The target is restriction endonuclease subunit S, from bacteria.

Target sequence: MEQWKEYKLGDISNMKYGKLPPKQNNGSYPIWSGYRNVGFATTYNCRKGTIIVVARGVGGTGDVKISSEDCFLTNLSIAVELDNKICEPLYFYYKYKLSNLRYLDTGSAQSQITIDDLKRLSLKLPPLEEQKRITEILSSIDYKIELNRRINDNLMPTYYA

Starting binder sequence: MSEKSEELKEQYKETQEEFDKLSSEDGDFLKERKKQVRKEWKSQLKEKLGMSDEEIEKILKDV

Folding the sequences together gives this model.
Amino acid sequence: MEQWKEYKLGDISNMKYGKLPPKQNNGSYPIWSGYRNVGFATTYNCRKGTIIVVARGVGGTGDVKISSEDCFLTNLSIAVELDNKICEPLYFYYKYKLSNLRYLDTGSAQSQITIDDLKRLSLKLPPLEEQKRITEILSSIDYKIELNRRINDNLMPTYYA
Amino acid sequence: MSEKSEELKEQYKETQEEFDKLSSEDGDFLKERKKQVRKEWKSQLKEKLGMSDEEIEKILKDV
Repeated sequence: MEQWKEYKLGDISNMKYGKLPPKQNNGSYPIWSGYRNVGFATTYNCRKGTIIVVARGVGGTGDVKISSEDCFLTNLSIAVELDNKICEPLYFYYKYKLSNLRYLDTGSAQSQITIDDLKRLSLKLPPLEEQKRITEILSSIDYKIELNRRINDNLMPTYYA
Repeated sequence: MSEKSEELKEQYKETQEEFDKLSSEDGDFLKERKKQVRKEWKSQLKEKLGMSDEEIEKILKDV
């Protein structure tokens, strides 16, 4: 029987706040400010496959995302670089995608989640091979859903006069 | 037309069968994820095929 183990997120990750966006937008790396693309940078601070936690801003604090490409994250978000020998990024994403981490927001007047808040998150994880098995099934399902949306919805742009 | 209709219904069944490979003991989030996926497929079956909730549930009962 495979054993589940309990971890603190701070013990199995390296976390960094995003940064103020650069003034120039003449690069190829998308700049993400929360959910908004606000330009393109010549450098990146977040690799494809990194867990992103929306840390503040209007709506979305506590949302857990996974980057689909190398990108520049602004200071509205925290990049969470997991120890891939312990936690599969896709497993973490699926674990928190629906429930999100909004309950970690301890801000009074302003929604905010800090790196210190995230470090104290307790999570139980199965062995890495079980994480991969679960994520393979879940991602296959998501892929089928996305394909059906595109085909059946005629992913054509909306035309406005 | 009927071929695309049957493909969508078959994908719905296959999706539920894939979830059956995952134990509820693999994590509480899987129970919630299964509800979300079932809701999404129901929405597609209603929108694309005009199915009622009762017709959709019959697909699941035949499993």

All structures and binding outcomes here are computer predictions, not measurements.

## Variant 1

Q: Is the binder predicted to bind worse with D26K+Q44W than the incumbent, the best design so far?

A: Yes, worse, and the model cannot place it reliably. In the binder's loop, D26 forms a salt bridge with target R133 and a backbone hydrogen bond to target Y91. Lysine may repel R133, while tryptophan adds bulk where helix 2 grazes the target. Either mutation could be responsible.

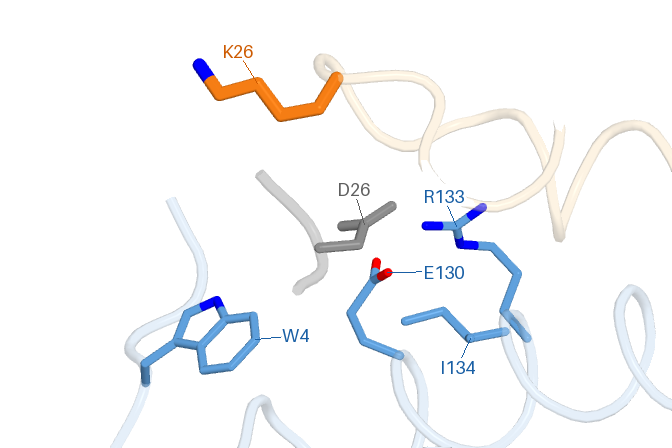
D26K laid onto the earlier pose near target E130, R133 and I134, with the old side chain gray, the new one orange and target residues blue. In every panel, a dashed line is a polar contact in that particular model; the discussion ignores those that don't recur across predictions.

## Variant 2

Q: Up, down or flat: predicted binding after E18A+L30A?

A: Down, with no dependable pose. E18 in helix 1 pairs with target K144, and L30 in helix 2 rests against target L138. Alanine is probably too short for either job.

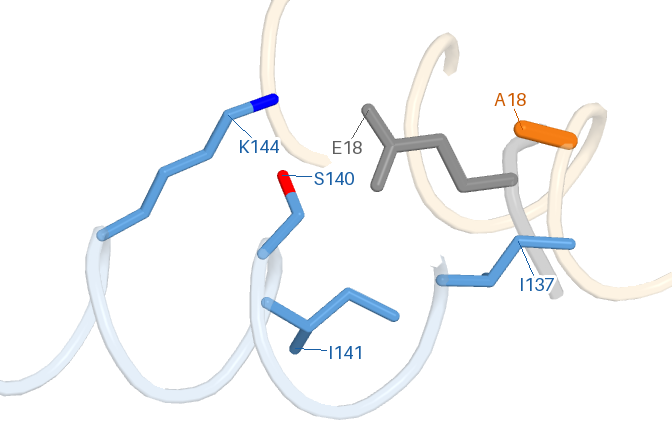
E18A on the earlier pose, near target I141 and K144.

## Variant 3

Q: R33K+V37W is expected to impair recognition of the target. True?

A: True, and the placement becomes uncertain. In helix 2, R33 pairs with target D142 and V37 lies against target I141 and I145. Lysine keeps the charge, but tryptophan may crowd the space valine fills. Their effects cannot be separated.

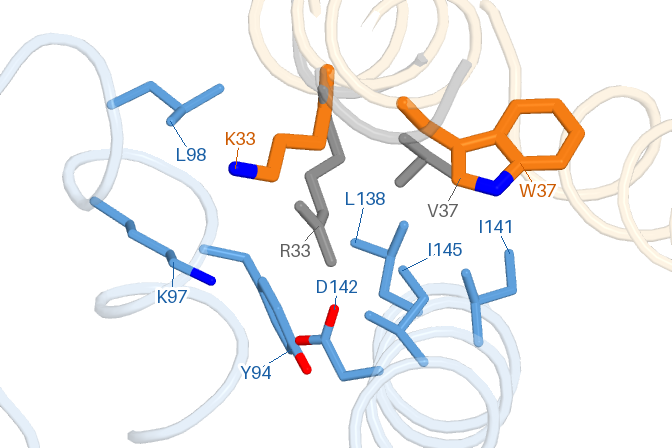
R33K+V37W on the earlier pose, near target I141, D142 and I145.

## Variant 4

Q: Is D26W+E47R worth making?

A: Probably not; binding is predicted to fall. Tryptophan cannot keep the loop's salt bridge to target R133, and E47 in helix 2 has no lasting contact to lose. No trustworthy pose emerges to show which change matters.

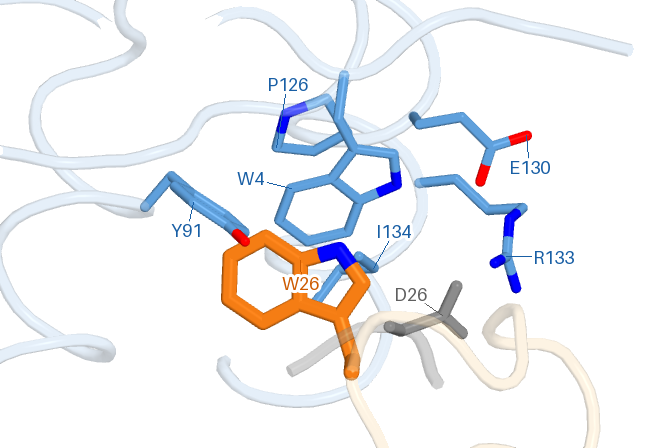
D26W on the earlier pose, near target Y91, R133 and I134.

## Variant 5

Q: Does Q44N+K48M make a worse predicted binder than the incumbent?

A: Yes, worse, with an unresolved pose. Along helix 2, Q44 only brushes the target, while K48 hydrogen-bonds to the backbone of target N152 and pairs with target D153. Methionine offers neither interaction, but the shorter asparagine could also be responsible.

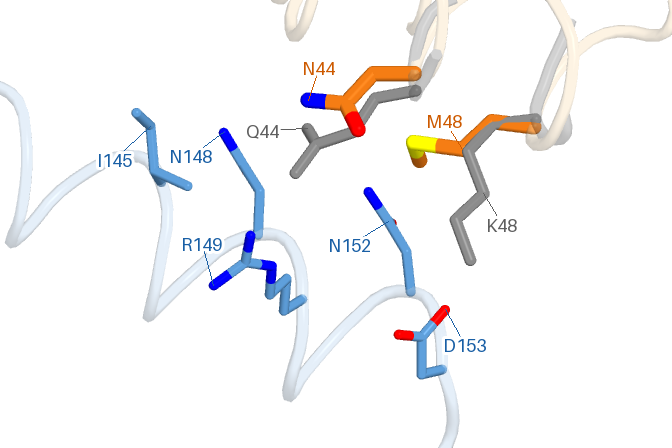
Q44N+K48M on the earlier pose, near target N148, N152 and D153.

## Variant 6

Q: After F29Y+E40Y, is modelled binding up, down or flat?

A: Down, and the docking is unreliable. F29 in helix 2 nestles against target Y91, Y94 and K95, where an added hydroxyl may fit poorly. Further along, tyrosine also removes the salt bridge from E40 to target R149.

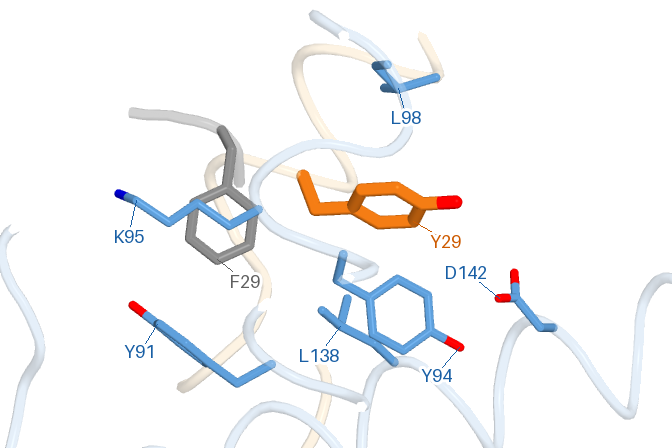
F29Y on the earlier pose, near target Y91, Y94 and K95.

## Variant 7

Q: True or false: D26Y+K48H impairs predicted recognition?

A: True, and no convincing pose remains. The loop loses the acid that pairs with target R133, and the shorter, mostly neutral histidine is an unlikely partner for target D153. Either loss might contribute.

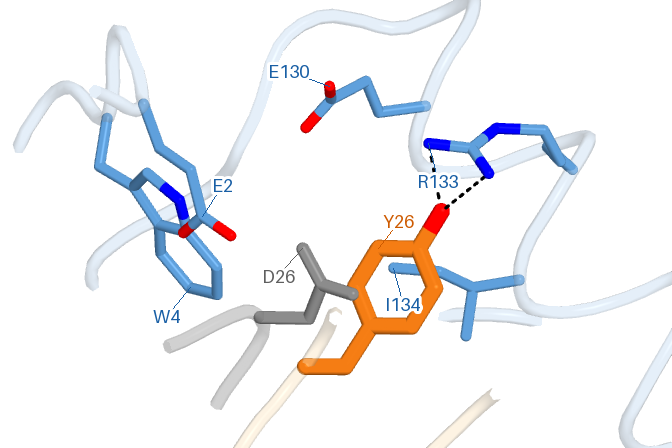
D26Y near target W4, R133 and I134.

## Variant 8

Q: Would E25D be worthwhile?

A: Not for binding; little change is expected. Either acid at this loop position just grazes target W4. Binder D26 loses its backbone hydrogen bond to target Y91, apparently at little cost. The starting design remains the incumbent.

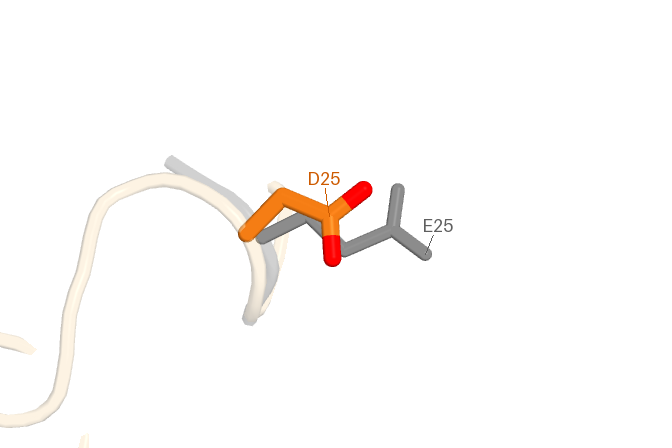
E25D, with no target residue close enough to draw.

## Variant 9

Q: Is predicted binding worse with W41Y than with the incumbent?

A: No, it is far better, and this becomes the incumbent. In helix 2, W41 lies against target K144, I145 and N148, whereas tyrosine keeps only I145. The backbone hydrogen bond from binder D26 to target Y91 also disappears. These losses do not explain the gain; perhaps the smaller ring lets the helices settle more comfortably.

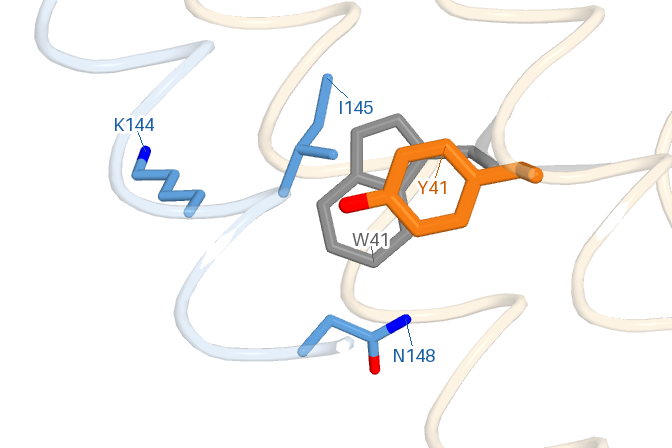
W41Y near target K144, I145 and N148.

## Variant 10

Q: Up, down or flat: computed binding after Q11L+D26I+Y41F+Q44S?

A: Far down, without a credible pose. Isoleucine removes the loop's salt bridge to target R133, and phenylalanine drops the hydroxyl from the ring against target I145. Q11 in helix 1 and Q44 in helix 2 only skim target N148 and its neighbors. No single mutation can be blamed.

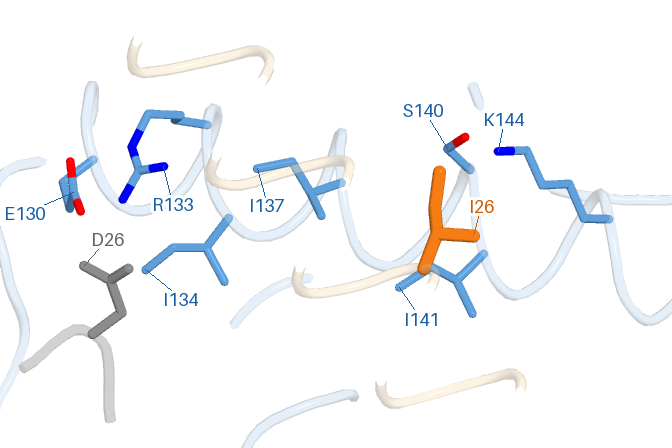
D26I on the earlier pose, near target E130, R133 and I134.

## Variant 11

Q: R33I would impair recognition in the model. True?

A: True, severely, and the placement is uncertain. R33 in helix 2 leans on target Y94 and forms a salt bridge with target D142. Isoleucine lacks the charge and reach, which this incumbent seems to need.

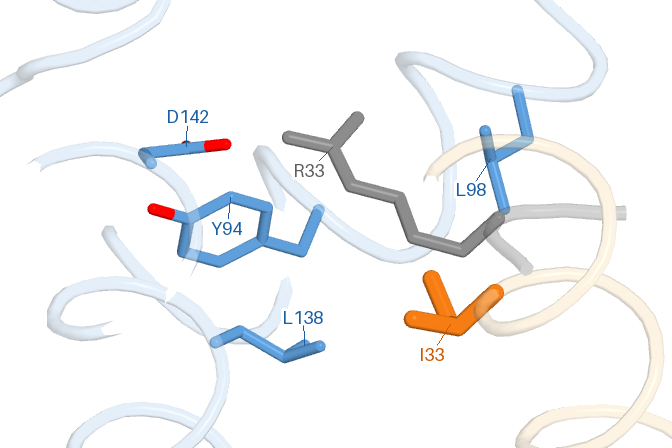
R33I near target Y94, L138 and D142.

## Variant 12

Q: Is R33V worth trying?

A: Probably not; a large fall in binding is predicted, with no reliable pose. Valine also gives up the bridge to target D142. With the rest of the binder unchanged, neither branched hydrophobe replaces arginine.

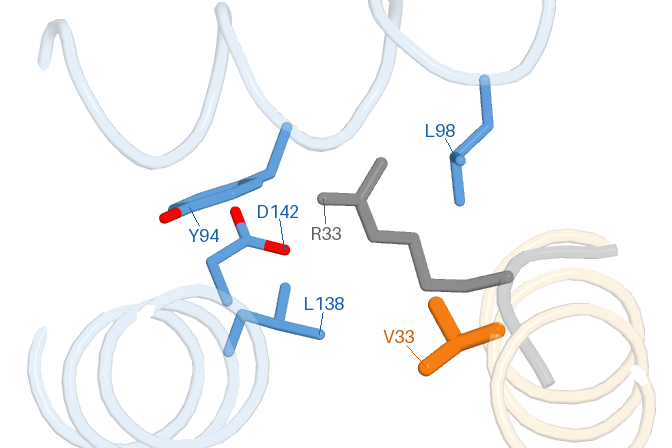
R33V near target Y94, L138 and D142.

## Variant 13

Q: Is the E18R binder expected to bind worse than the incumbent?

A: Yes, far worse, and it cannot be placed with confidence. E18 in helix 1 now rests on target I141. Arginine may be repelled by nearby target K144, the glutamate's partner in the starting design.

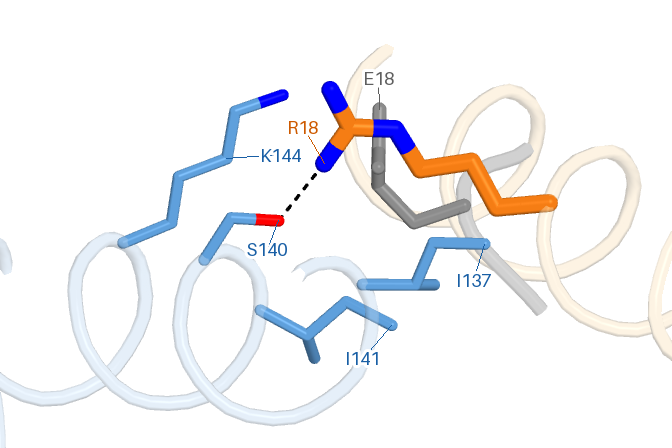
E18R near target I137, I141 and K144.

## Variant 14

Q: Does predicted binding go up, down or stay flat with F19I+K48Q?

A: About flat, so the incumbent stays. In helix 1, isoleucine keeps phenylalanine's contact with target I141 but loses L138. Glutamine still touches target N152 but gives up the bridge to D153. The binder's loop gains contacts with target W4 and K124, which may compensate.

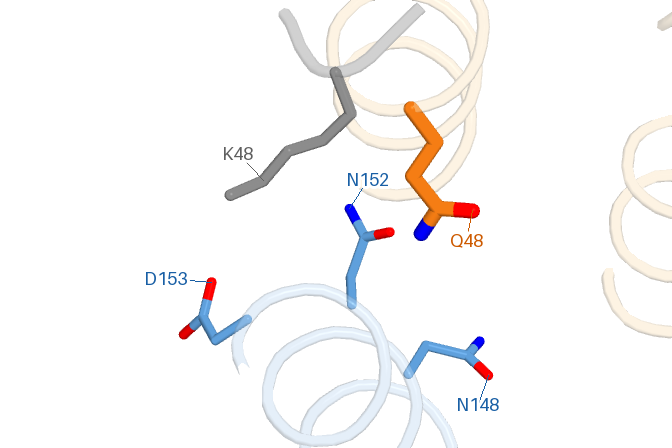
K48Q near target N148, N152 and D153.

## Variant 15

Q: E32M+Q44L is predicted to impair recognition. True?

A: Not true; predicted recognition improves, and both mutations join the incumbent. Two polar residues of helix 2 that hardly reach the target give way to hydrophobes that sit against it: M32 on target L98 and S99, and L44 on target N148 and R149. The loop also settles against target W4. Added packing plausibly helps, though neither mutation is tested alone.

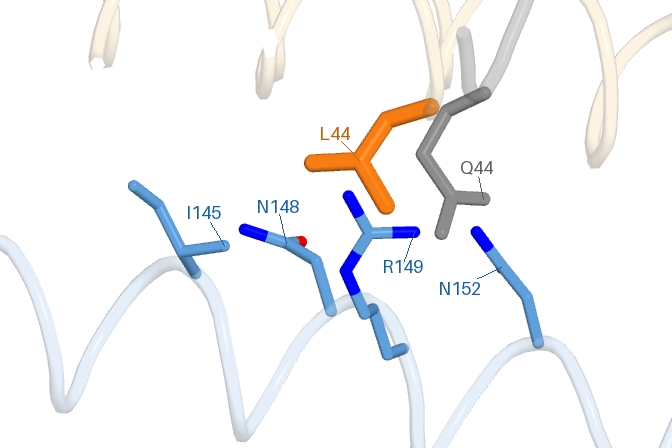
Q44L near target I145, N148 and R149.

## Variant 16

Q: Is L8N+Q11W+V37Y+L44W worth making?

A: Probably not; predicted binding drops sharply and the pose is indeterminate. In helix 1, L8 touches target N148 and Q11 hydrogen-bonds to it; both lose their chemistry. In helix 2, large rings replace V37 against target I141 and L44 against target N148 and R149. Crowding is a possible cause.

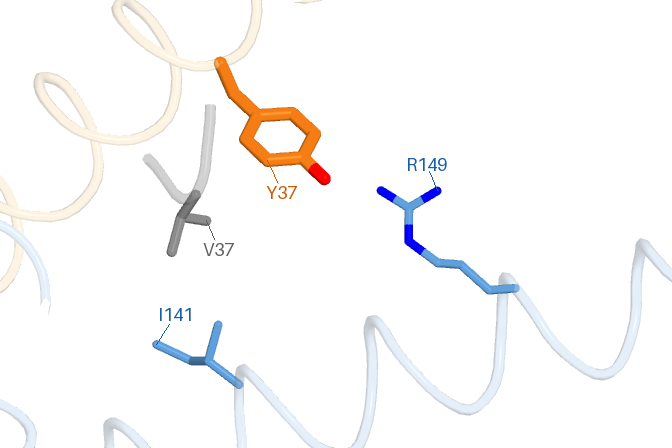
V37Y on the earlier pose, near target I141 and R149.

## Variant 17

Q: Does K4R+F19I+S23D+R33V bind worse than the incumbent in the model?

A: Yes, far worse. R4 in helix 1 gains a hydrogen bond to target N148, and D23 in the loop sits near the like charge of target E130. I19 loses target L138, which V33 picks up while giving up arginine's contacts with target Y94, L98 and D142. The fall echoes R33V alone, though the other mutations may contribute.

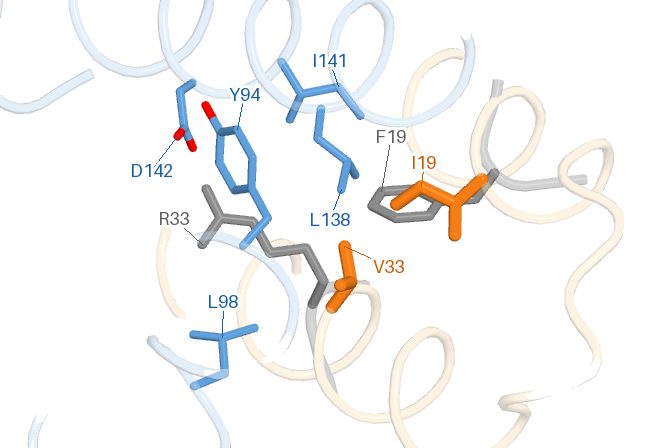
F19I+R33V near target Y94, L138, I141 and D142.

## Variant 18

Q: Up, down or flat: expected binding after T15S+F19I+F29M+R33I?

A: Up, and all four mutations are kept. In helix 1, S15 stays on target I141 and I19 holds both target L138 and I141. In helix 2, M29 keeps phenylalanine's contacts with target Y91, Y94 and K95. I33 loses target D142 and L98 but keeps Y94 and gains L138.

R33I alone does far worse in an earlier incumbent, so context matters. Slimmer neighbors may let isoleucine pack well enough to replace the salt bridge, but no single mutation earns the credit.

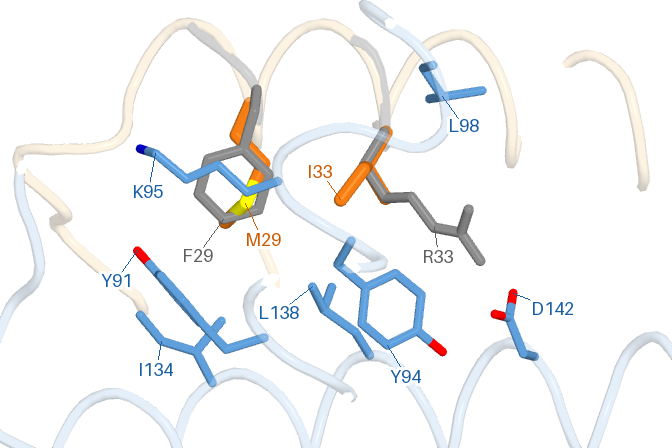
F29M+R33I near target Y91, Y94, K95 and L138.

## What the target wants

The best design carries T15S+F19I+F29M+E32M+R33I+Y41+L44 at its changed positions, the last two arising from W41Y and Q44L. It has a confidently modelled interface and is predicted to bind far better than the start.

Final binder sequence: MSEKSEELKEQYKESQEEIDKLSSEDGDMLKMIKKQVRKEYKSLLKEKLGMSDEEIEKILKDV

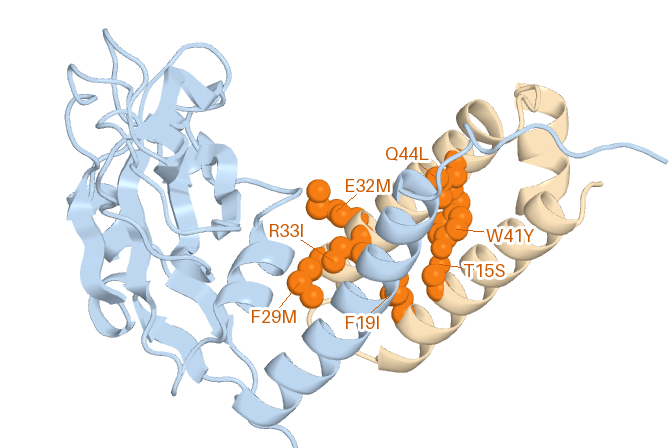
The final complex, with the target pale blue, the binder pale orange and side chains that differ from the start as orange spheres.

The predictions favor medium-sized hydrophobes along the target's helices. Binder I19, L22, I33 and V37 cover target I134, I137, L138 and I141, while binder M29 and M32 meet the patch around target Y94 and L98. Binder L44 lies on target N148 and R149. The clearest single preference is tyrosine over tryptophan at binder position 41, against target I145.

Polar contacts flank this core. In the final model, binder K4 and Q11 hydrogen-bond to target N148, binder D26 pairs with target K95, and binder E40 and E47 pair with target R149. Binder K48 pairs with target D153, though that bridge appears dispensable in one combination.

The predictions disfavor arginine at binder position 18, and a branched hydrophobe at 33 without accompanying changes. Replacing D26, or putting large rings at 37 or 44, always accompanies weaker predicted binding, but only alongside other mutations, so those warnings are less certain.